Substitutions in an antibody Fv against peptidase M15A

The target was peptidase M15A from Bacillota: MNNIQISKNFKLKEFQCGDGGYQVRLDSQVLKKLQELREQTGRPVLINSGYRTPSYNQQVGGSPRSQHLLGKAADIMVPGMELESLARVAEGIGFGGIGIYRTFIHVDVRSEKVRWKG

The starting Fv, numbered sequentially along its heavy chain (HC) and light chain (LC), was: VH: EVQLQQSGPGLVKPSQTLSLTCAISGDSVSTGGIAWNWIRQSPSRGLEWLGRTVYKLKWQNDYAVSVKSRITINPDTSKNQFSLQLNSVTPEDTAVYYCARETSESGHDKGNHALGVWGQGTMVTVSS VL: QAVVTQPASVSGSPGQSITISCTGTSSNIGEYYQVSWYQQHPGKAPKLIIYENKYRASGISYRFSGSKSGNTASLTISGLQAEDEANYYCSSYDGEISFGGGTKVTVL

Backbone model:
Amino acid sequence: MNNIQISKNFKLKEFQCGDGGYQVRLDSQVLKKLQELREQTGRPVLINSGYRTPSYNQQVGGSPRSQHLLGKAADIMVPGMELESLARVAEGIGFGGIGIYRTFIHVDVRSEKVRWKG
Amino acid sequence: EVQLQQSGPGLVKPSQTLSLTCAISGDSVSTGGIAWNWIRQSPSRGLEWLGRTVYKLKWQNDYAVSVKSRITINPDTSKNQFSLQLNSVTPEDTAVYYCARETSESGHDKGNHALGVWGQGTMVTVSS
Amino acid sequence: QAVVTQPASVSGSPGQSITISCTGTSSNIGEYYQVSWYQQHPGKAPKLIIYENKYRASGISYRFSGSKSGNTASLTISGLQAEDEANYYCSSYDGEISFGGGTKVTVL
């Protein structure tokens, strides 16, 4: 299910909810910007979390206003790349929200610029 | 309305374990994504964050580097409380200890770690 | 000692506005860091007044406002009143919560 190539380097399945189901939402700007990020880093981009269903978001302690609920966010890492450096690349690409966590960064396409540590 | 009520002894001898409890009303200690914190305050060092516990699919603890080797924070879902244990105390651990709940207004997509509800405080003196 | 710096004291007359600074570096107050402000009266626990740099906590007077520019966060108290006499602390987060040293506000 969702094993569909949707850009040069990404499949839809990579963005489906992590609850073991097949539900997925993905905003086209998230995909476009992640493909740009992949091309700029020249390295595989791992999607740790994409779309979250409301019930799954609650289970993982996500915000009721989480951009993941809208398919407008992804938690990502790039093996071999420091998270602060990855955040700088994401800033240059124009992601609205960027949060730096211990092992990944959060990126989203919200209209306002927001930066945080998780 | 969420309220936090602290309990525990106010005098602890050097080298012993400081143990405090924070009882929660109006919320559950296991509410997903809500972190439960311990902070202390002394005249010489001001406010110091000690650590937190939070439930996200499992319990996760974060501790301040300065106390990481000596501190344990435990949730107790059956009593709806969380505790602080600080091992091997010295007079430098003398302080007012507070428990606190992080505000839920931002959530995990936007971290702020603001402490919206505080317990009343417990003065702990470490002395022979 | 404190990772972020506050003035030790600030004073003002009733009705005036005062501003308390919280100064750090790009590594603790800069763009990726959210600042909170707390008020503490003698003998009481701290009370959250501002979170995420500028938002007032529930029940907090509109006389309190927060802002951040560069590596400096500011708390402004307008229409200063006697009950505003207290200690004020800023905080930020980078793996741990760090508090400023506190500012004693005196109402003359």

All structures and binding effects described here were predicted by computation, not measured.

1. Under HC Asp109 to Leu, LC Tyr32 to Ser and LC Tyr93 to Lys, predicted binding was far worse than for the parent, the best design so far. In CDR-H3, Asp109 had hydrogen-bonded to target Ser66. In CDR-L1, Tyr32 had hydrogen-bonded to target Glu91 and lain against Ile98, Ile100, Arg115 and Trp116, while Tyr93 in CDR-L3 only grazed the target. The mutant could not be placed reliably, and no single substitution could be blamed.

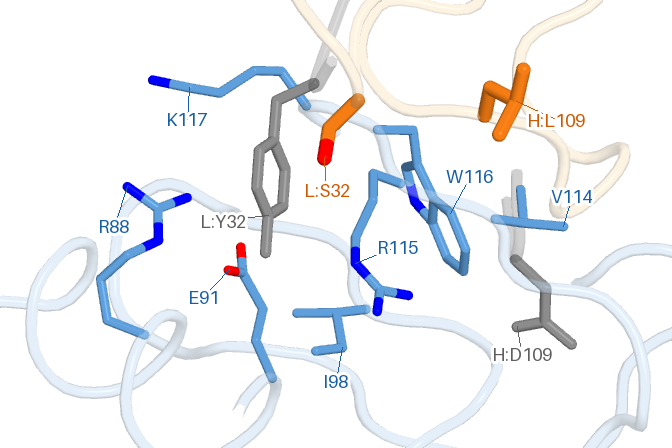
HC Asp109 to Leu and LC Tyr32 to Ser are overlaid on the parent's pose near target Glu91, Arg115 and Trp116, with old side chains gray, new ones orange and target residues blue. Each close-up shows one of several predicted models, with close polar atoms joined by dashes; the text follows the consensus of the predictions, so the two can differ.

2. Next came HC Gly32 to Ala, in CDR-H1, and the prediction was enhanced binding. Glycine had brushed target Gly61, whereas alanine lightly touched Gln58 through Gly61, and LC Gln34 gained packing against target Trp116. The methyl group may have improved the fit or steadied the loop. This mutant became the parent.

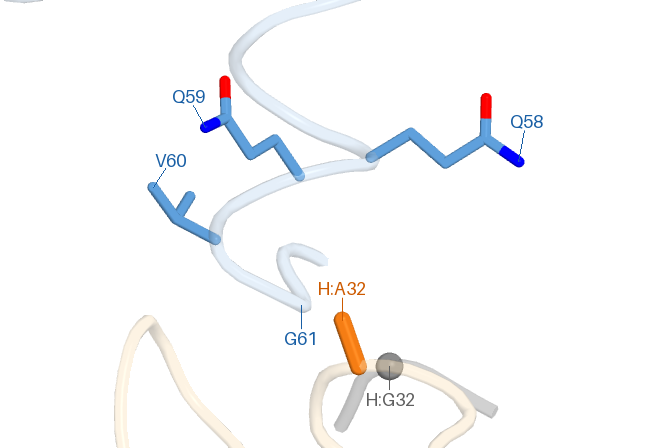
HC Gly32 to Ala is shown with target Gln58, Gln59, Val60 and Gly61.

3. Against the parent, HC Gly107 to Leu, HC Asp109 to His and LC Tyr32 to Asn gave much weaker predicted binding. Leu107 gained a backbone hydrogen bond to target Ser63, but His109 retained only packing on Trp116, losing the aspartate's hydrogen bonds and its salt bridge to target Arg110. Asn32 merely skimmed the surface that tyrosine had covered. Either loss could have contributed.

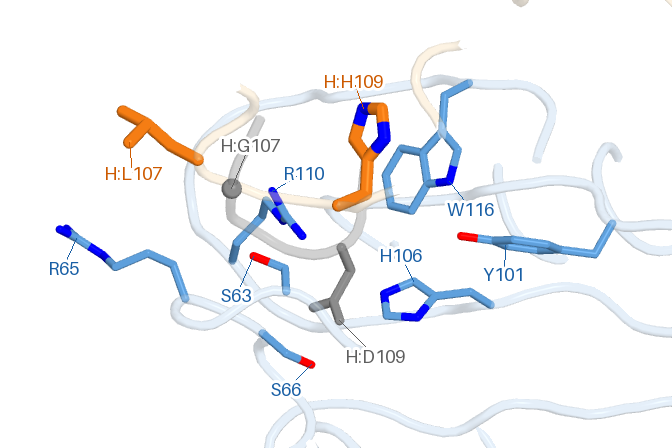
HC Asp109 to His and HC Gly107 to Leu are shown with target Ser63, Ser66, Arg110 and Trp116.

4. Once HC Gly33 to Ser was introduced, the modelled interaction weakened. Where glycine had only grazed target Gly61, serine packed against it and hydrogen-bonded to the Val60 backbone. However, HC Leu57 in CDR-H2 lost its packing on Val60, so the new bond may have come at the cost of a more useful hydrophobic contact.

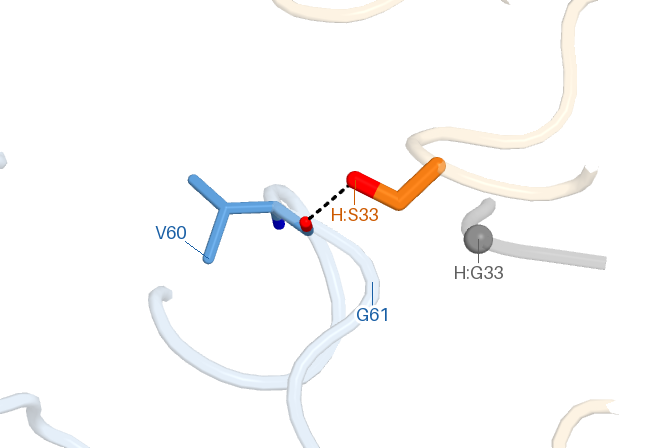
HC Gly33 to Ser is shown with target Val60 and Gly61.

5. The takeaway for LC Asp94 to Lys was that predicted binding deteriorated. This CDR-L3 aspartate had formed a salt bridge with target Lys117. Lysine found no stable partner, and LC Gln34 lost its packing on Trp116. Reversing the charge probably turned attraction into repulsion.

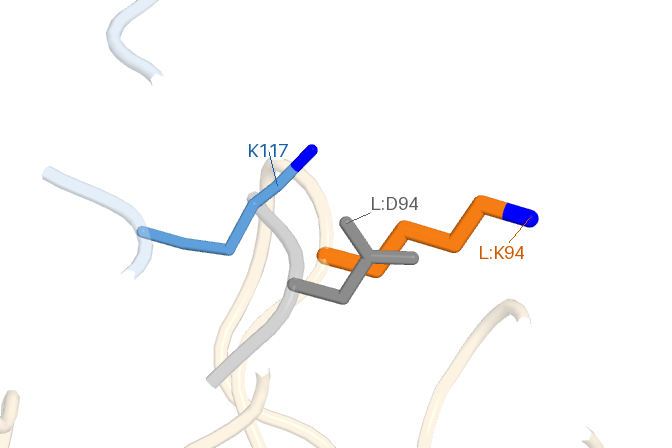
LC Asp94 to Lys is shown with target Lys117.

6. Under LC Tyr32 to Lys, computed binding was far worse. Lysine formed a salt bridge with target Glu84 but gave up the hydrogen bond to Glu91, the backbone pairing with Lys117 and all the ring's packing. A flexible, charged side chain seemed a poor replacement for an aromatic ring lying across Ile98, Ile100 and Trp116.

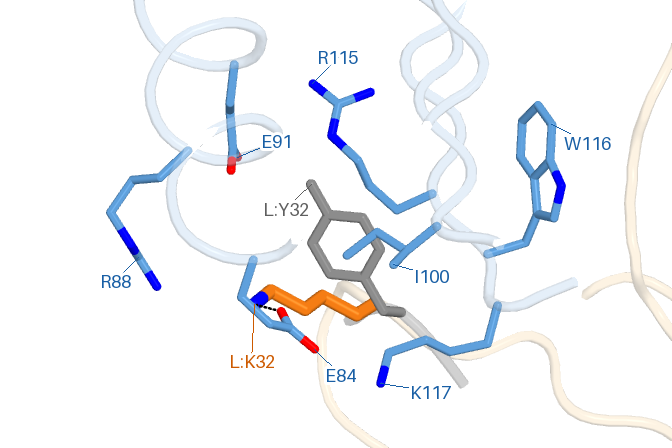
LC Tyr32 to Lys is shown with target Glu84, Glu91, Ile100 and Trp116.

7. For HC Ser104 to Gly, HC Lys110 to Gly and LC Tyr55 to Gln, the prediction was enhanced binding. Position 110 traded packing on target Val114 and Trp116 for a backbone hydrogen bond to Tyr101, and HC Ser106 gained one to Ser63. Position 104 had no stable contact before or after, and position 55 in CDR-L2 lost a faint touch on target Glu112. The glycines may have let CDR-H3 settle differently, but no substitution was tested alone. All three were carried forward.

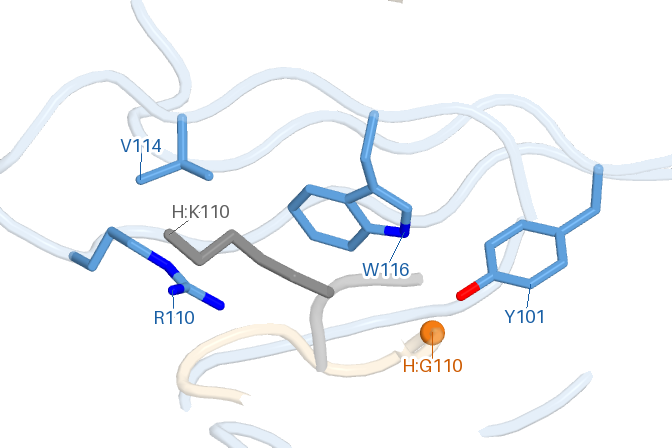
HC Lys110 to Gly is shown with target Tyr101, Arg110, Val114 and Trp116.

8. Compared with this new parent, HC Gly107 to Tyr was predicted to bind more weakly. It kept the backbone hydrogen bond to target Arg110 and added packing on Arg65, Val114 and Trp116. These contacts did not explain the decline.

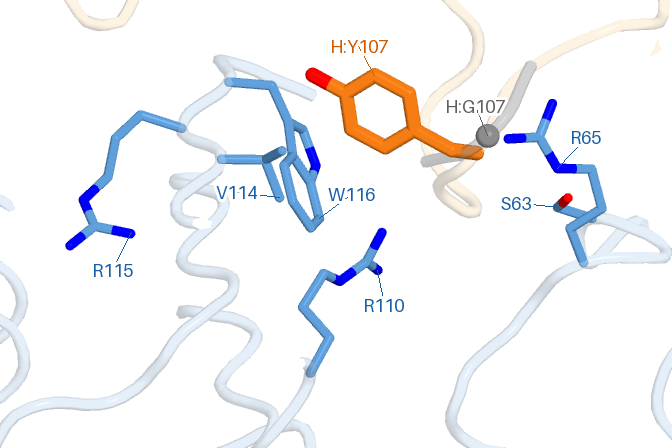
HC Gly107 to Tyr is shown with target Arg65, Arg110, Val114 and Trp116.

9. Once HC His108 to Thr was introduced, the predicted interaction weakened. Histidine had rested against target Val114 and Trp116, while threonine reached only Trp116. The short, branched side chain may have suited this stretch of CDR-H3 less well.

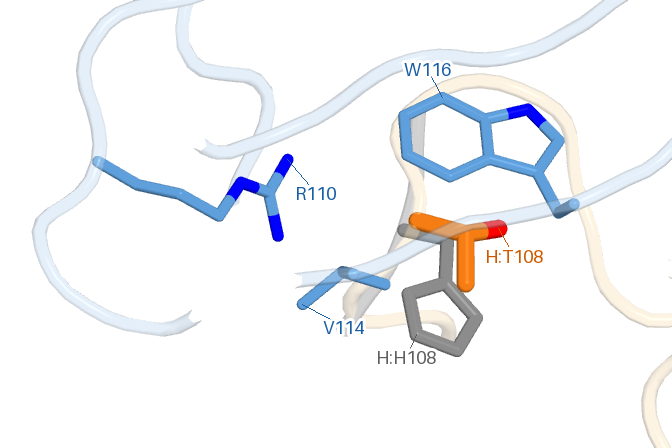
HC His108 to Thr is shown with target Arg110, Val114 and Trp116.

10. With HC His108 to Gly, predicted binding held roughly steady, and the parent was retained. The histidine's packing disappeared, as did the bond from HC Gly110 to target Tyr101, but Gly108 made a backbone hydrogen bond with target Ser66. Glycine's flexibility perhaps allowed compensation that threonine could not provide.

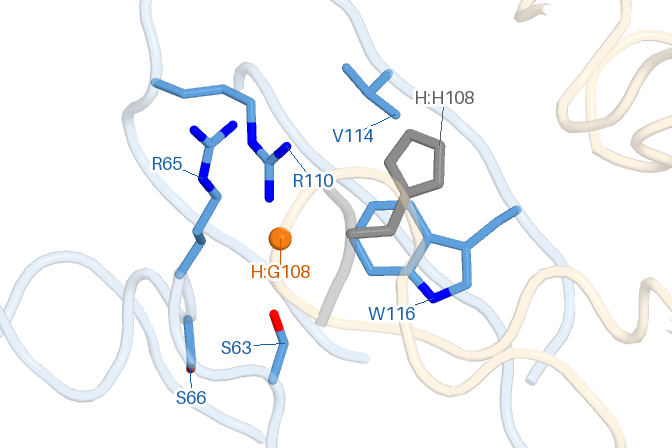
HC His108 to Gly is shown with target Ser66, Val114 and Trp116.

11. Under HC Asp109 to Tyr, modelled binding was worse. Aspartate had hydrogen-bonded to target Ser66 and His106, whereas tyrosine lay against Val114 and Trp116. HC His108 lost its packing on Trp116, and HC Ser106 its bond to Ser63. The bulky ring apparently disturbed its neighbors while abandoning polar partners well suited to a small carboxylate.

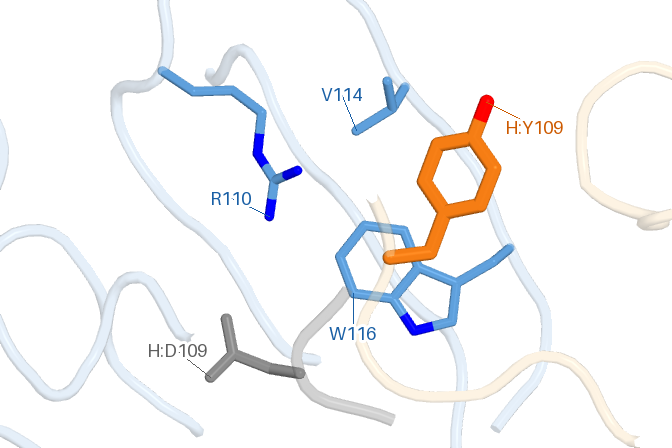
HC Asp109 to Tyr is shown with target Arg110, Val114 and Trp116, the parent overlaid on the mutant's pose.

12. For HC Asp109 to Ile, LC Tyr32 to Ile and LC Tyr93 to Ser, the prediction was greatly reduced binding. No trustworthy pose emerged, so the new contacts were unknown. Isoleucine could supply neither the aspartate's hydrogen bonds nor the aromatic ring and hydroxyl of Tyr32, which plausibly mattered more than losing the light contacts of Tyr93.

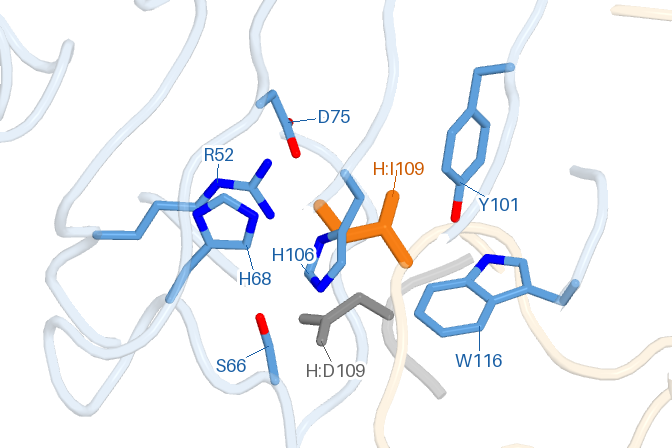
HC Asp109 to Ile is shown with target Ser66, Tyr101, His106 and Trp116.

13. Relative to the parent, HC Asp109 to Ile, LC Glu31 to Lys and LC Tyr32 to Phe gave far weaker predicted binding. Phe32 kept much of the packing but lost the hydrogen bond to target Glu91. Lys31 formed a salt bridge with Glu91 in place of the glutamate's bridge to Lys113. Ile109 left Ser66 and His106 for target Gly61, Gly62 and Tyr101, while HC Gly107 and Gly110 lost their backbone bonds. Keeping a ring at position 32 was not enough in this combination.

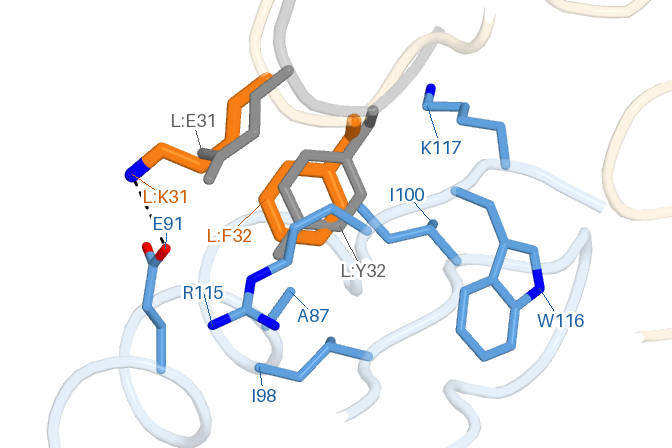
LC Tyr32 to Phe and LC Glu31 to Lys are shown with target Glu91, Ile98, Ile100 and Arg115.

14. Once LC Tyr33 to Glu was introduced, the predicted interaction strengthened. Glutamate still packed against target Lys117 but replaced the tyrosine's hydrogen bond with a salt bridge. LC Tyr32 and Tyr93 also gained packing on Lys117, and HC Ser106 gained a backbone bond to target Arg65. A second acid alongside LC Asp94 probably held the lysine more firmly. This mutant became the parent.

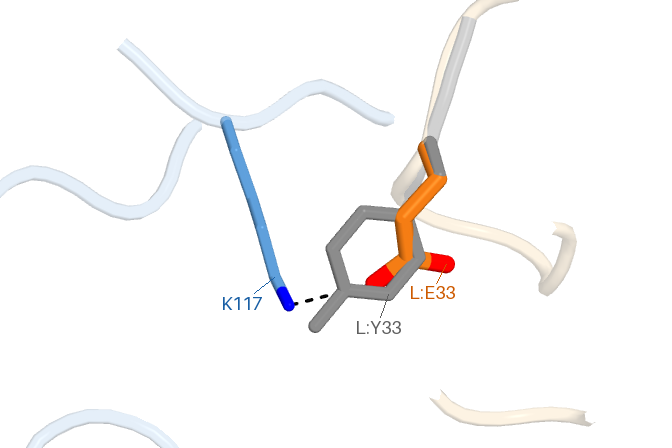
LC Tyr33 to Glu is shown with target Lys117.

15. The takeaway for HC Gly107 to Tyr, repeated in this parent, was that predicted binding stayed about the same, and the substitution was not kept. The backbone bond to target Arg110 persisted, and the ring now lay against Arg65 alone. Tyrosine's effect thus seemed to depend on context, though it helped in neither parent.

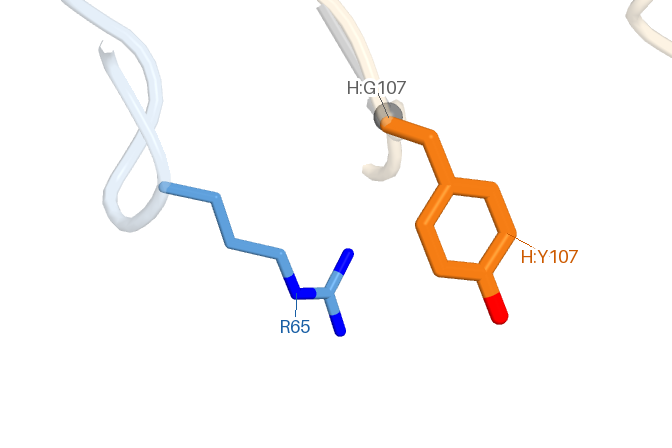
HC Gly107 to Tyr is shown with target Arg65.

16. Under LC Glu31 to Tyr, LC Glu33 to Tyr and LC Tyr93 to Glu, computed binding was far worse. Tyr31 hydrogen-bonded to target Glu91, Lys113 and Arg115, but the salt bridge to Lys113 was gone. Neither position 33 nor LC Asp94 retained its bridge to Lys117, and Glu93 lost the tyrosine's hold on Lys117 and Gly118. The loss of these charge pairs probably contributed, although the individual effects could not be separated.

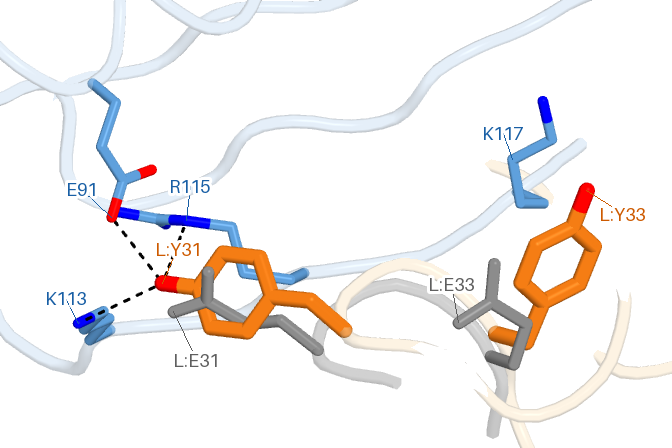
LC Glu31 to Tyr and LC Glu33 to Tyr are shown with target Glu91, Lys113, Arg115 and Lys117.

The best design was mutant 14, carrying HC Gly32 to Ala, Ser104 to Gly and Lys110 to Gly, with LC Tyr33 to Glu and Tyr55 to Gln. It had a confidently modelled interface and was predicted to bind far better than the starting Fv.

Its sequence was: VH: EVQLQQSGPGLVKPSQTLSLTCAISGDSVSTAGIAWNWIRQSPSRGLEWLGRTVYKLKWQNDYAVSVKSRITINPDTSKNQFSLQLNSVTPEDTAVYYCARETGESGHDGGNHALGVWGQGTMVTVSS VL: QAVVTQPASVSGSPGQSITISCTGTSSNIGEYEQVSWYQQHPGKAPKLIIYENKQRASGISYRFSGSKSGNTASLTISGLQAEDEANYYCSSYDGEISFGGGTKVTVL

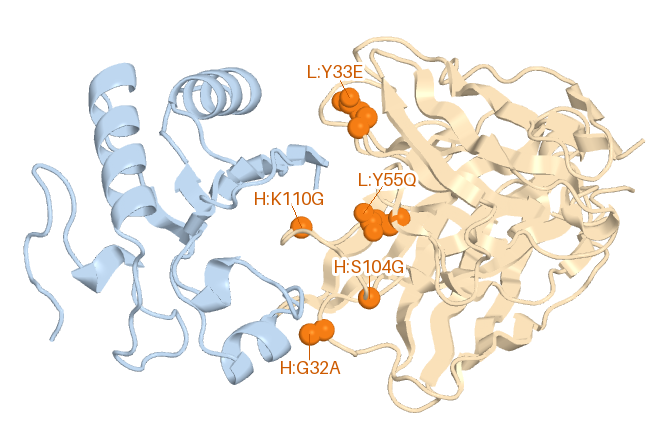
The final complex is shown with the target pale blue, the binder pale orange and side chains that differ from the start as orange spheres.

Against this target, the predictions favored a light chain gripping the C-terminal strand and nearby surface. Tyrosine at LC 32 covered Ile98, Ile100, Arg115 and Trp116 while hydrogen-bonding to Glu91, and every mutant lacking it fared far worse. Acids at LC 33 and 94 suited target Lys117. LC Glu31 paired with Lys113 and LC Tyr93 packed against Lys117 and Gly118, though neither was changed alone.

In the heavy chain, the predictions favored aspartate at 109 for target Ser66, alanine at 32, and glycine at 33, which preserved Leu57's packing on Val60. Histidine or glycine served at 108, and glycines at 104 and 110 were favored as part of a combined change. The choices to avoid were lysine at LC 32 or 94, tyrosine at HC 109, threonine at HC 108 and serine at HC 33. Tyrosine at HC 107 added contacts without improving predicted binding.